Engineer: One glutamine on a target helix is ringed by binder side chains and backbone hydrogen bonds. The target is a co-chaperone DjlA N-terminal domain-containing protein from Flavobacteriaceae, and the binder is a nanobody, numbered sequentially rather than by an antibody scheme.

Target: MKFNLAEKIAIVKAIDEVILADGYASQSELIFLSQLMEMLKFDSTLIEEARKTTGNEGLSIIKAMPDDKKKTLIVLLQEMAKADGKVDDNEIELIQQIISYIGVFRD

Starting nanobody: QVQLQESGGGLVQAGGSLRLSCAASGNVDDNFWFGWYRQAPGKEREFVAGILRGKTLYADSVKGRFTISRDNAKNTVYLQMNSLKPEDTAVYYCAALDLSTGDYYWGQGTQVTVSS

A model of the two together, with the target as the first chain:
Amino acid sequence: MKFNLAEKIAIVKAIDEVILADGYASQSELIFLSQLMEMLKFDSTLIEEARKTTGNEGLSIIKAMPDDKKKTLIVLLQEMAKADGKVDDNEIELIQQIISYIGVFRD
Amino acid sequence: QVQLQESGGGLVQAGGSLRLSCAASGNVDDNFWFGWYRQAPGKEREFVAGILRGKTLYADSVKGRFTISRDNAKNTVYLQMNSLKPEDTAVYYCAALDLSTGDYYWGQGTQVTVSS
Repeated sequence: MKFNLAEKIAIVKAIDEVILADGYASQSELIFLSQLMEMLKFDSTLIEEARKTTGNEGLSIIKAMPDDKKKTLIVLLQEMAKADGKVDDNEIELIQQIISYIGVFRD
Repeated sequence: QVQLQESGGGLVQAGGSLRLSCAASGNVDDNFWFGWYRQAPGKEREFVAGILRGKTLYADSVKGRFTISRDNAKNTVYLQMNSLKPEDTAVYYCAALDLSTGDYYWGQGTQVTVSS
């Protein structure tokens, strides 16, 4: 499964928006994002590009992705939470926020 | 393979309460996220509430009025809706997401109508 550059930027933007929704990112949320980017083989500079993206451009791109790409993203979120050997309450909340934010699965 | 069936919708006066149920058939476990969405005529489907491993999340518009819960023994998810307003009028959809596969499922929806 390959994400194009616009999709990569949109995914990073969506998760960055969820992490910063309270105005501050916790250390565990920043580690979560970094680990996700490593698993997806995203270049670390995409965070800077995501922060230059305005409005909900990223969310529109994610919603337009084929279902198999959306499913891959969800499975990777779960795999990452399990890779630490523990799934804590903060990770469960973050995963839920990402699911609700990206507007998941219309059909 | 999972199937979802909503029930409990109907007509209710503003200020009233209603409890929706979503019965899940098939092989579900604690890796399933469950949620409620709603769609008013002419509007996009919007998130209402979600539950994953006992943790809940609510849209701001329903926080404090709606409660999502899950009964694992019955494989049923509930949405308790209190202090209902006419703007809560919509078709309510149950959704499930298997986090281990990324597969998702929708119910067929149940109508909730709140009269003034």

Analyst: That is target Gln96, met by CDR1 and CDR2. Every structure and effect on binding here is computed, not measured. Each candidate mutates the parent, the best nanobody so far.

Engineer: Is binding preserved, improved or reduced by arginine 53 to tryptophan with lysine 55 to aspartate?

Analyst: Improved, in the prediction, so this becomes the parent. In CDR2, Trp53 keeps target Ile92 and adds Ala81. Asp55 gains a hydrogen bond to target Gln96 but replaces a salt bridge to Asp89 with like charges. The ring may outweigh that cost, though neither mutation is isolated.

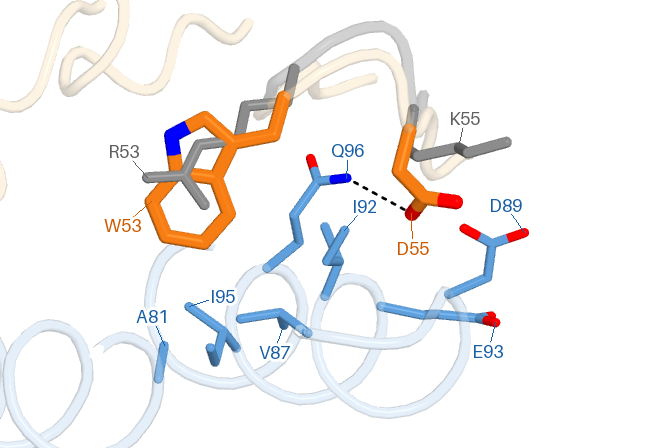
Arginine 53 to tryptophan and lysine 55 to aspartate, old side chains gray and new orange, with target Ala81, Asp89, Ile92 and Gln96 in blue. The close-ups each come from a single predicted structure, whose polar contacts are dashed; the text counts only contacts that most of the models share.

Engineer: Evaluate tryptophan 53 to leucine: better binder, worse or equivalent?

Analyst: A worse binder, as modelled. Leucine still meets target Ile92 but loses Ala81, suggesting that reach matters as well as hydrophobicity.

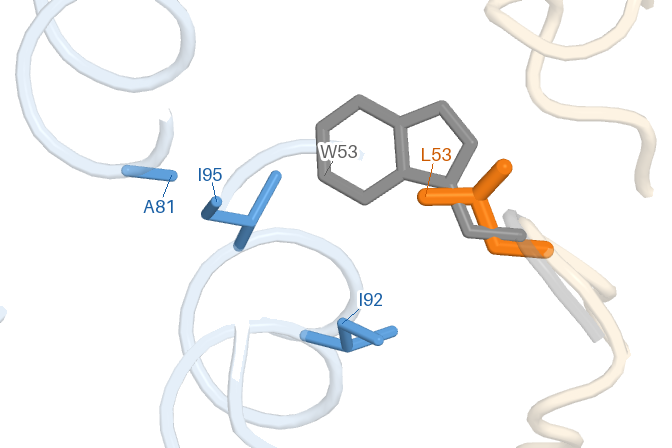
Tryptophan 53 to leucine, with target Ala81, Ile92 and Ile95.

Engineer: Do asparagine 31 to leucine and leucine 97 to tyrosine make it stickier?

Analyst: No, far less sticky by prediction, with no reliable pose. In the parent, CDR1's Asn31 only grazes the target, while CDR3's Leu97 rests against target Ile74 and Ile99. Tyrosine may crowd that patch, but either mutation could be responsible.

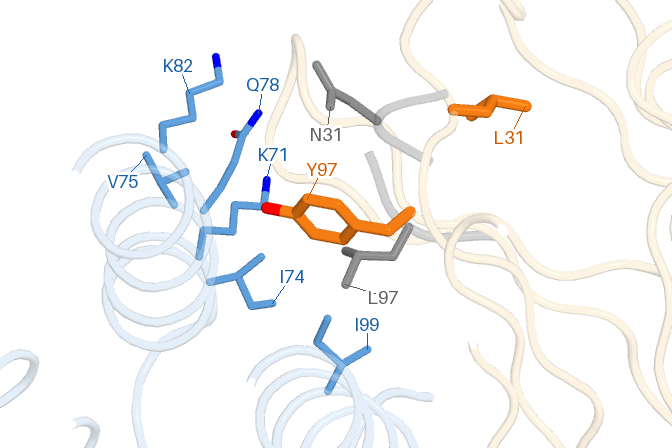
Asparagine 31 to leucine and leucine 97 to tyrosine, overlaid on the parent's pose, with target Ile74, Gln78 and Ile99.

Engineer: Is leucine 97 to arginine a gain or a loss?

Analyst: A large predicted loss, again without a dependable pose. The two target isoleucines probably offer a charged side chain nothing to repay the cost of shedding water.

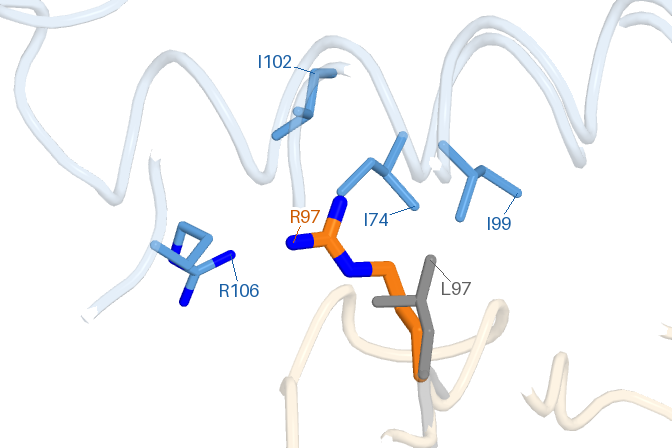
Leucine 97 to arginine, overlaid on the parent's pose, with target Ile74 and Ile99.

Engineer: How does binding fare with aspartate 55 to lysine, leucine 57 to methionine and leucine 99 to threonine?

Analyst: Predicted binding improves, and all three carry forward. Lys55 restores the salt bridge to target Asp89. Nearby Met57 keeps target Gln96 and Gln97 but drops Glu93, while CDR3's Thr99 keeps target Gln78 and drops Ile99. Binder Asn31 also gains a hydrogen bond to target Lys82. Charge pairing is a plausible cause, though not an isolated one.

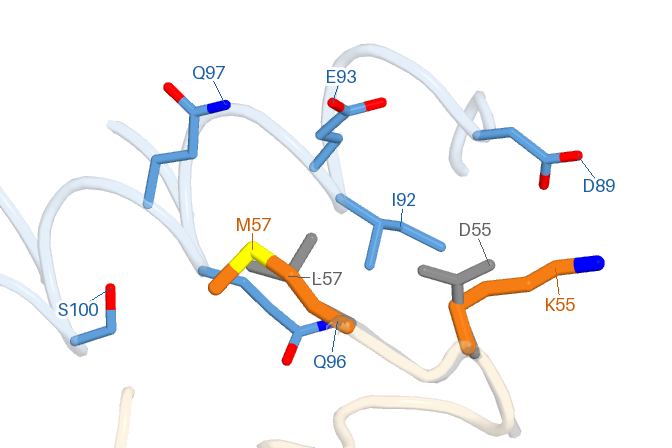
Aspartate 55 to lysine and leucine 57 to methionine, with target Asp89, Gln96 and Gln97.

Engineer: Better, worse or equivalent: leucine 52 to tyrosine, serine 100 to asparagine and tyrosine 104 to phenylalanine?

Analyst: Worse, as computed. Tyr52 keeps leucine's contacts, and Asn100 adds a hydrogen bond to target Gln78. However, CDR3's Phe104 lacks the hydroxyl that bonds to the backbone of target Ile99 and Gly103, and binder Trp53 loses target Gln78 and Ile95. Either loss might matter.

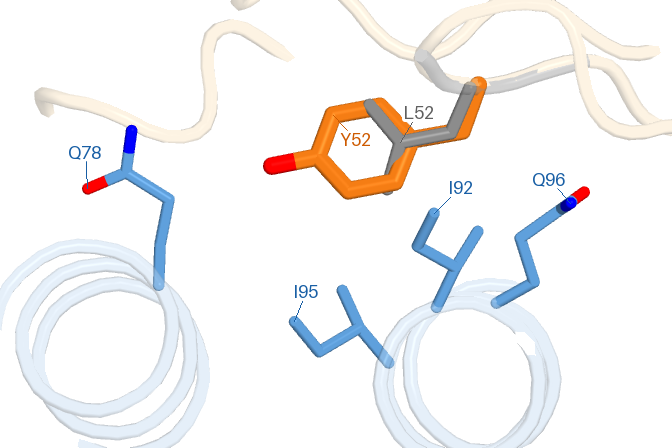
Leucine 52 to tyrosine, with target Ile92, Ile95 and Gln96.

Engineer: Is it stickier with leucine 52 to phenylalanine, lysine 55 to arginine and tyrosine 104 to leucine?

Analyst: No, it is predicted to be less sticky. Arg55 preserves the salt bridge, but Phe52 loses target Ile92, and Leu104 gives up tyrosine's hydrogen bonds and close packing. The blame cannot be apportioned.

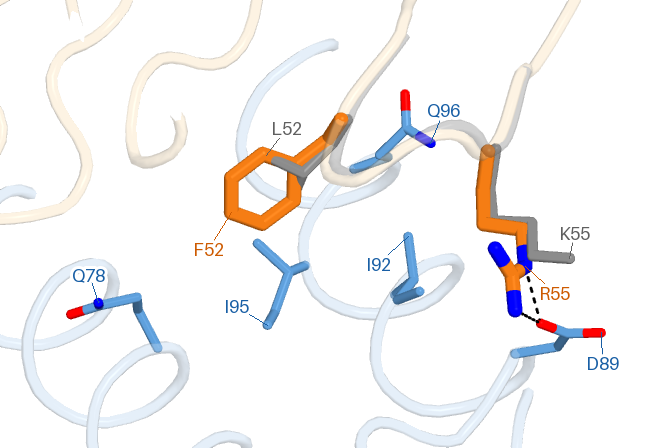
Leucine 52 to phenylalanine and lysine 55 to arginine, with target Asp89, Ile92 and Ile95.

Engineer: Gain or loss for leucine 52 to isoleucine, tryptophan 53 to valine and threonine 99 to alanine?

Analyst: A large computed loss, with no trustworthy placement. The parent's Trp53 spans target Gln78, Lys82, Val87, Ile92 and Ile95. Valine probably cannot cover that surface, although the other mutations may contribute.

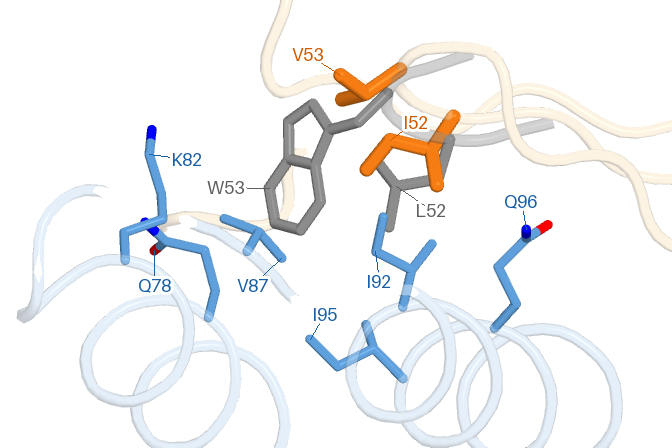
Leucine 52 to isoleucine and tryptophan 53 to valine, overlaid on the parent's pose, with target Val87, Ile92 and Ile95.

Engineer: Does glycine 102 to aspartate preserve, improve or reduce binding?

Analyst: It greatly reduces predicted binding and leaves the pose uncertain. CDR3's Gly102 only brushes target Lys71 and Val75, so the loop may need glycine's small size or backbone freedom.

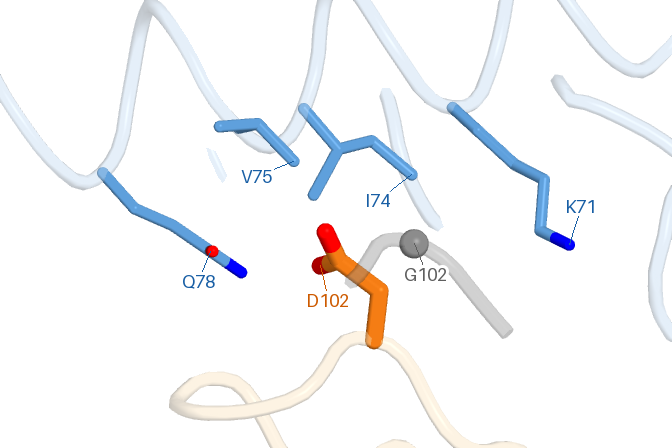
Glycine 102 to aspartate, with target Lys71 and Val75.

Engineer: Evaluate threonine 99 to serine together with glycine 102 to aspartate.

Analyst: A far worse binder, as modelled. Asp102 hydrogen-bonds to the backbone of target Lys71, but Ser99 hardly reaches target Gln78, and binder Asn31 and Trp53 lose contacts. A new hydrogen bond need not make a better interface.

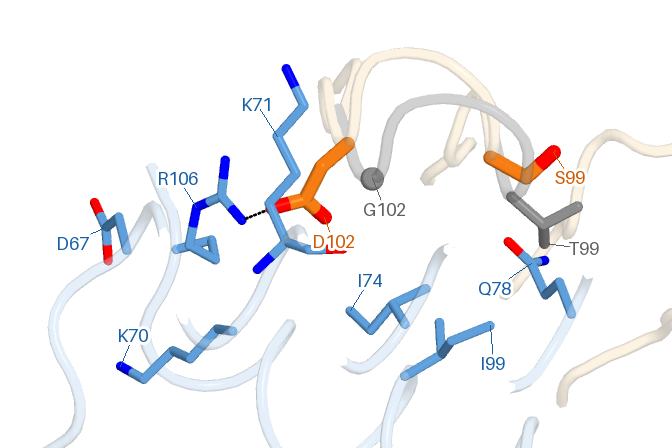
Threonine 99 to serine and glycine 102 to aspartate, with target Lys71 and Gln78.

Engineer: Do lysine 55 to arginine and methionine 57 to asparagine make it stickier?

Analyst: No, less sticky in the prediction. Arg55 retains lysine's contacts, while the shorter, polar Asn57 loses target Gln97. That suggests lost packing, without clearing arginine.

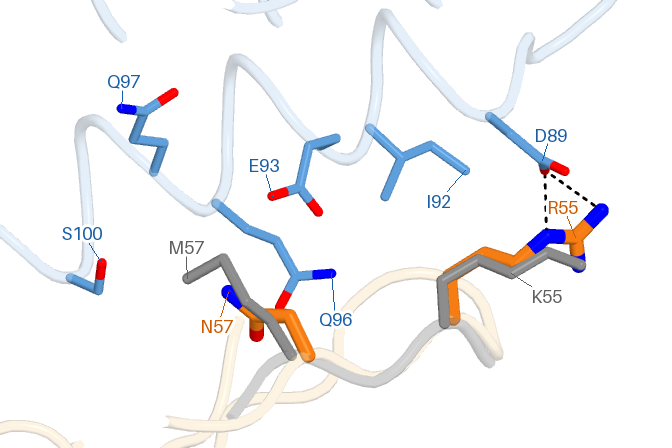
Lysine 55 to arginine and methionine 57 to asparagine, with target Asp89, Gln96 and Gln97.

Engineer: Is tyrosine 104 to tryptophan a gain or a loss?

Analyst: A predicted gain, and this candidate becomes the parent. Trp104 forfeits tyrosine's hydrogen bonds, keeps target Ile99, Ile102 and Gly103, and adds Arg106. The broader ring apparently more than compensates for the missing hydroxyl.

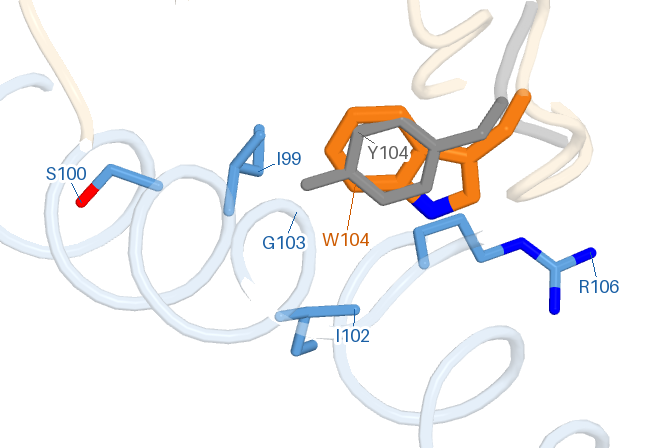
Tyrosine 104 to tryptophan, with target Ile99, Ile102, Gly103 and Arg106.

Engineer: Is binding preserved, improved or reduced following aspartate 103 to glutamate?

Analyst: Reduced, as computed. Both CDR3 acids form a salt bridge with target Lys71, so the contacts do not explain the difference.

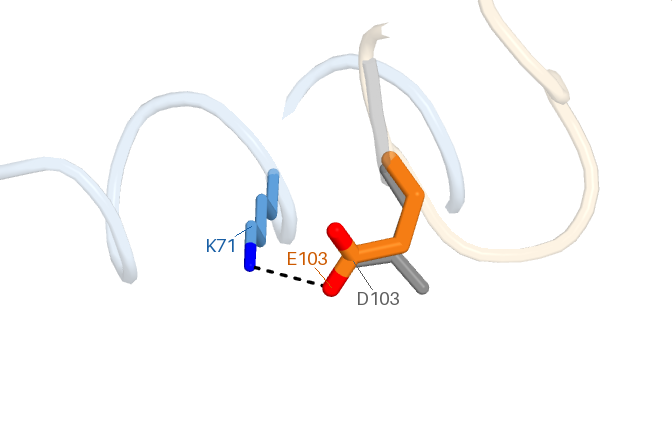
Aspartate 103 to glutamate, with target Lys71.

Engineer: Better, worse or equivalent: tryptophan 33 to glutamine with aspartate 103 to glutamate?

Analyst: Far worse by prediction. The drop exceeds that of glutamate alone, implicating the CDR1 mutation. Gln33 still contacts target Gln96 and Ile99, but binder Tyr37 loses target Ser100, and binder Trp53 loses target Ile95. The Trp33 ring may brace the surrounding interface.

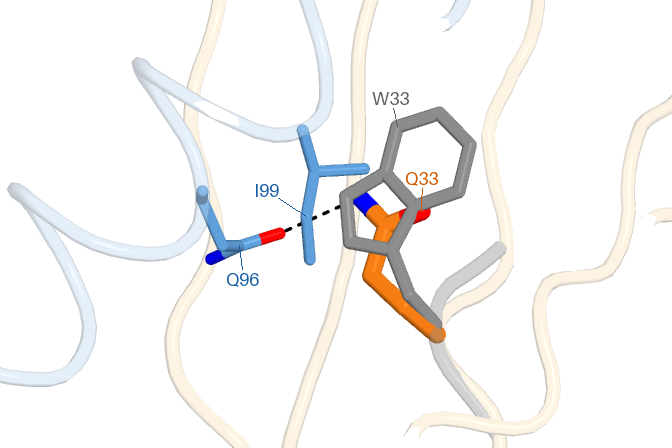
Tryptophan 33 to glutamine, with target Gln96 and Ile99.

Engineer: Is it stickier with serine 100 to proline, threonine 101 to leucine and glycine 102 to aspartate?

Analyst: No, it is expected to be far less sticky. Pro100 and Leu101 only skim the target. Asp102 lies against target Lys71, while binder Leu52 and Trp53 both lose target Ile95. Asp102 does comparable harm alone, so the other mutations are hard to judge.

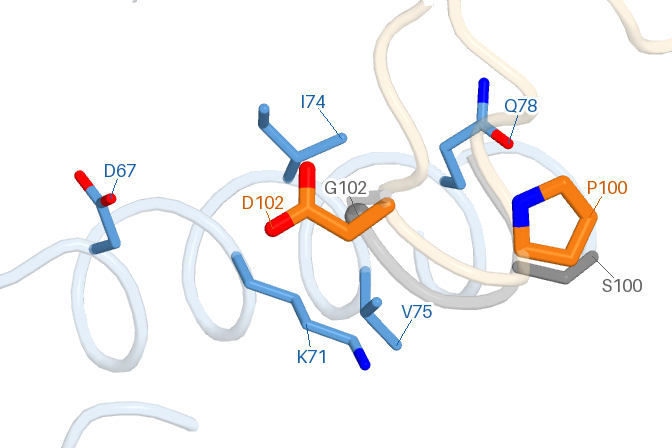
Serine 100 to proline and glycine 102 to aspartate, with target Lys71, Val75 and Gln78.

Engineer: Gain or loss for glycine 50 to glutamine with threonine 101 to phenylalanine?

Analyst: Seemingly a wash in the prediction, so the parent stays. CDR2's Gln50 hydrogen-bonds to target Ser100 and the Gln96 backbone, but binder Trp33 and Ile51 lose their bonds to Gln96, perhaps an even trade. Phe101 makes little contact.

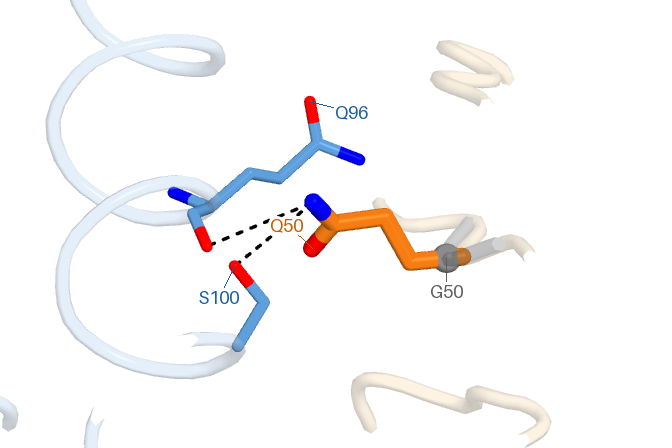
Glycine 50 to glutamine, with target Gln96 and Ser100.

Engineer: Which design comes out best?

Analyst: The one carrying Trp53, Met57, Thr99 and Trp104, with the original Lys55 restored. Its predicted binding is far better than the start's, and its interface is modelled with confidence.

Final nanobody: QVQLQESGGGLVQAGGSLRLSCAASGNVDDNFWFGWYRQAPGKEREFVAGILWGKTMYADSVKGRFTISRDNAKNTVYLQMNSLKPEDTAVYYCAALDTSTGDWYWGQGTQVTVSS

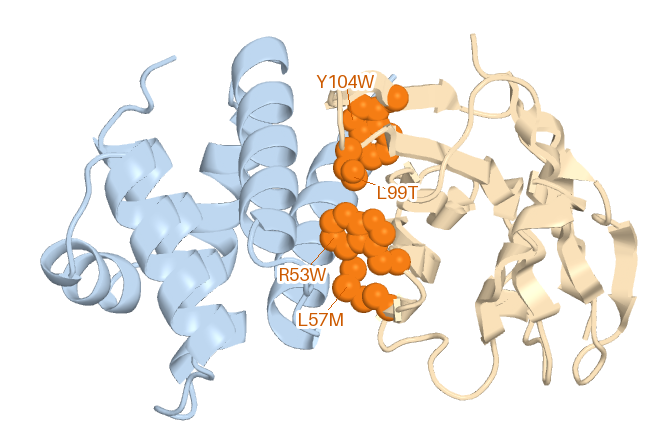
The final complex, target pale blue and binder pale orange, with side chains that differ from the start as orange spheres.

Engineer: What does this target want from a binder?

Analyst: The predictions favor broad aromatic rings: Trp53 over target Val87, Ile92 and Ile95, Trp104 against target Ile99 and Arg106, and Trp33 beside target Gln96, which the CDR2 backbone also hydrogen-bonds. They favor aliphatic Leu97 against target Ile74 and Ile99, with Lys55 and Asp103 pairing with target Asp89 and Lys71, respectively. Binder Leu52, Met57 and Thr99 supply packing, though their evidence comes only from combined mutations.

On the binder, the predictions argue against shrinking the rings at 33 and 53, putting arginine at 97, replacing Gly102 with aspartate, or lengthening Asp103 to glutamate.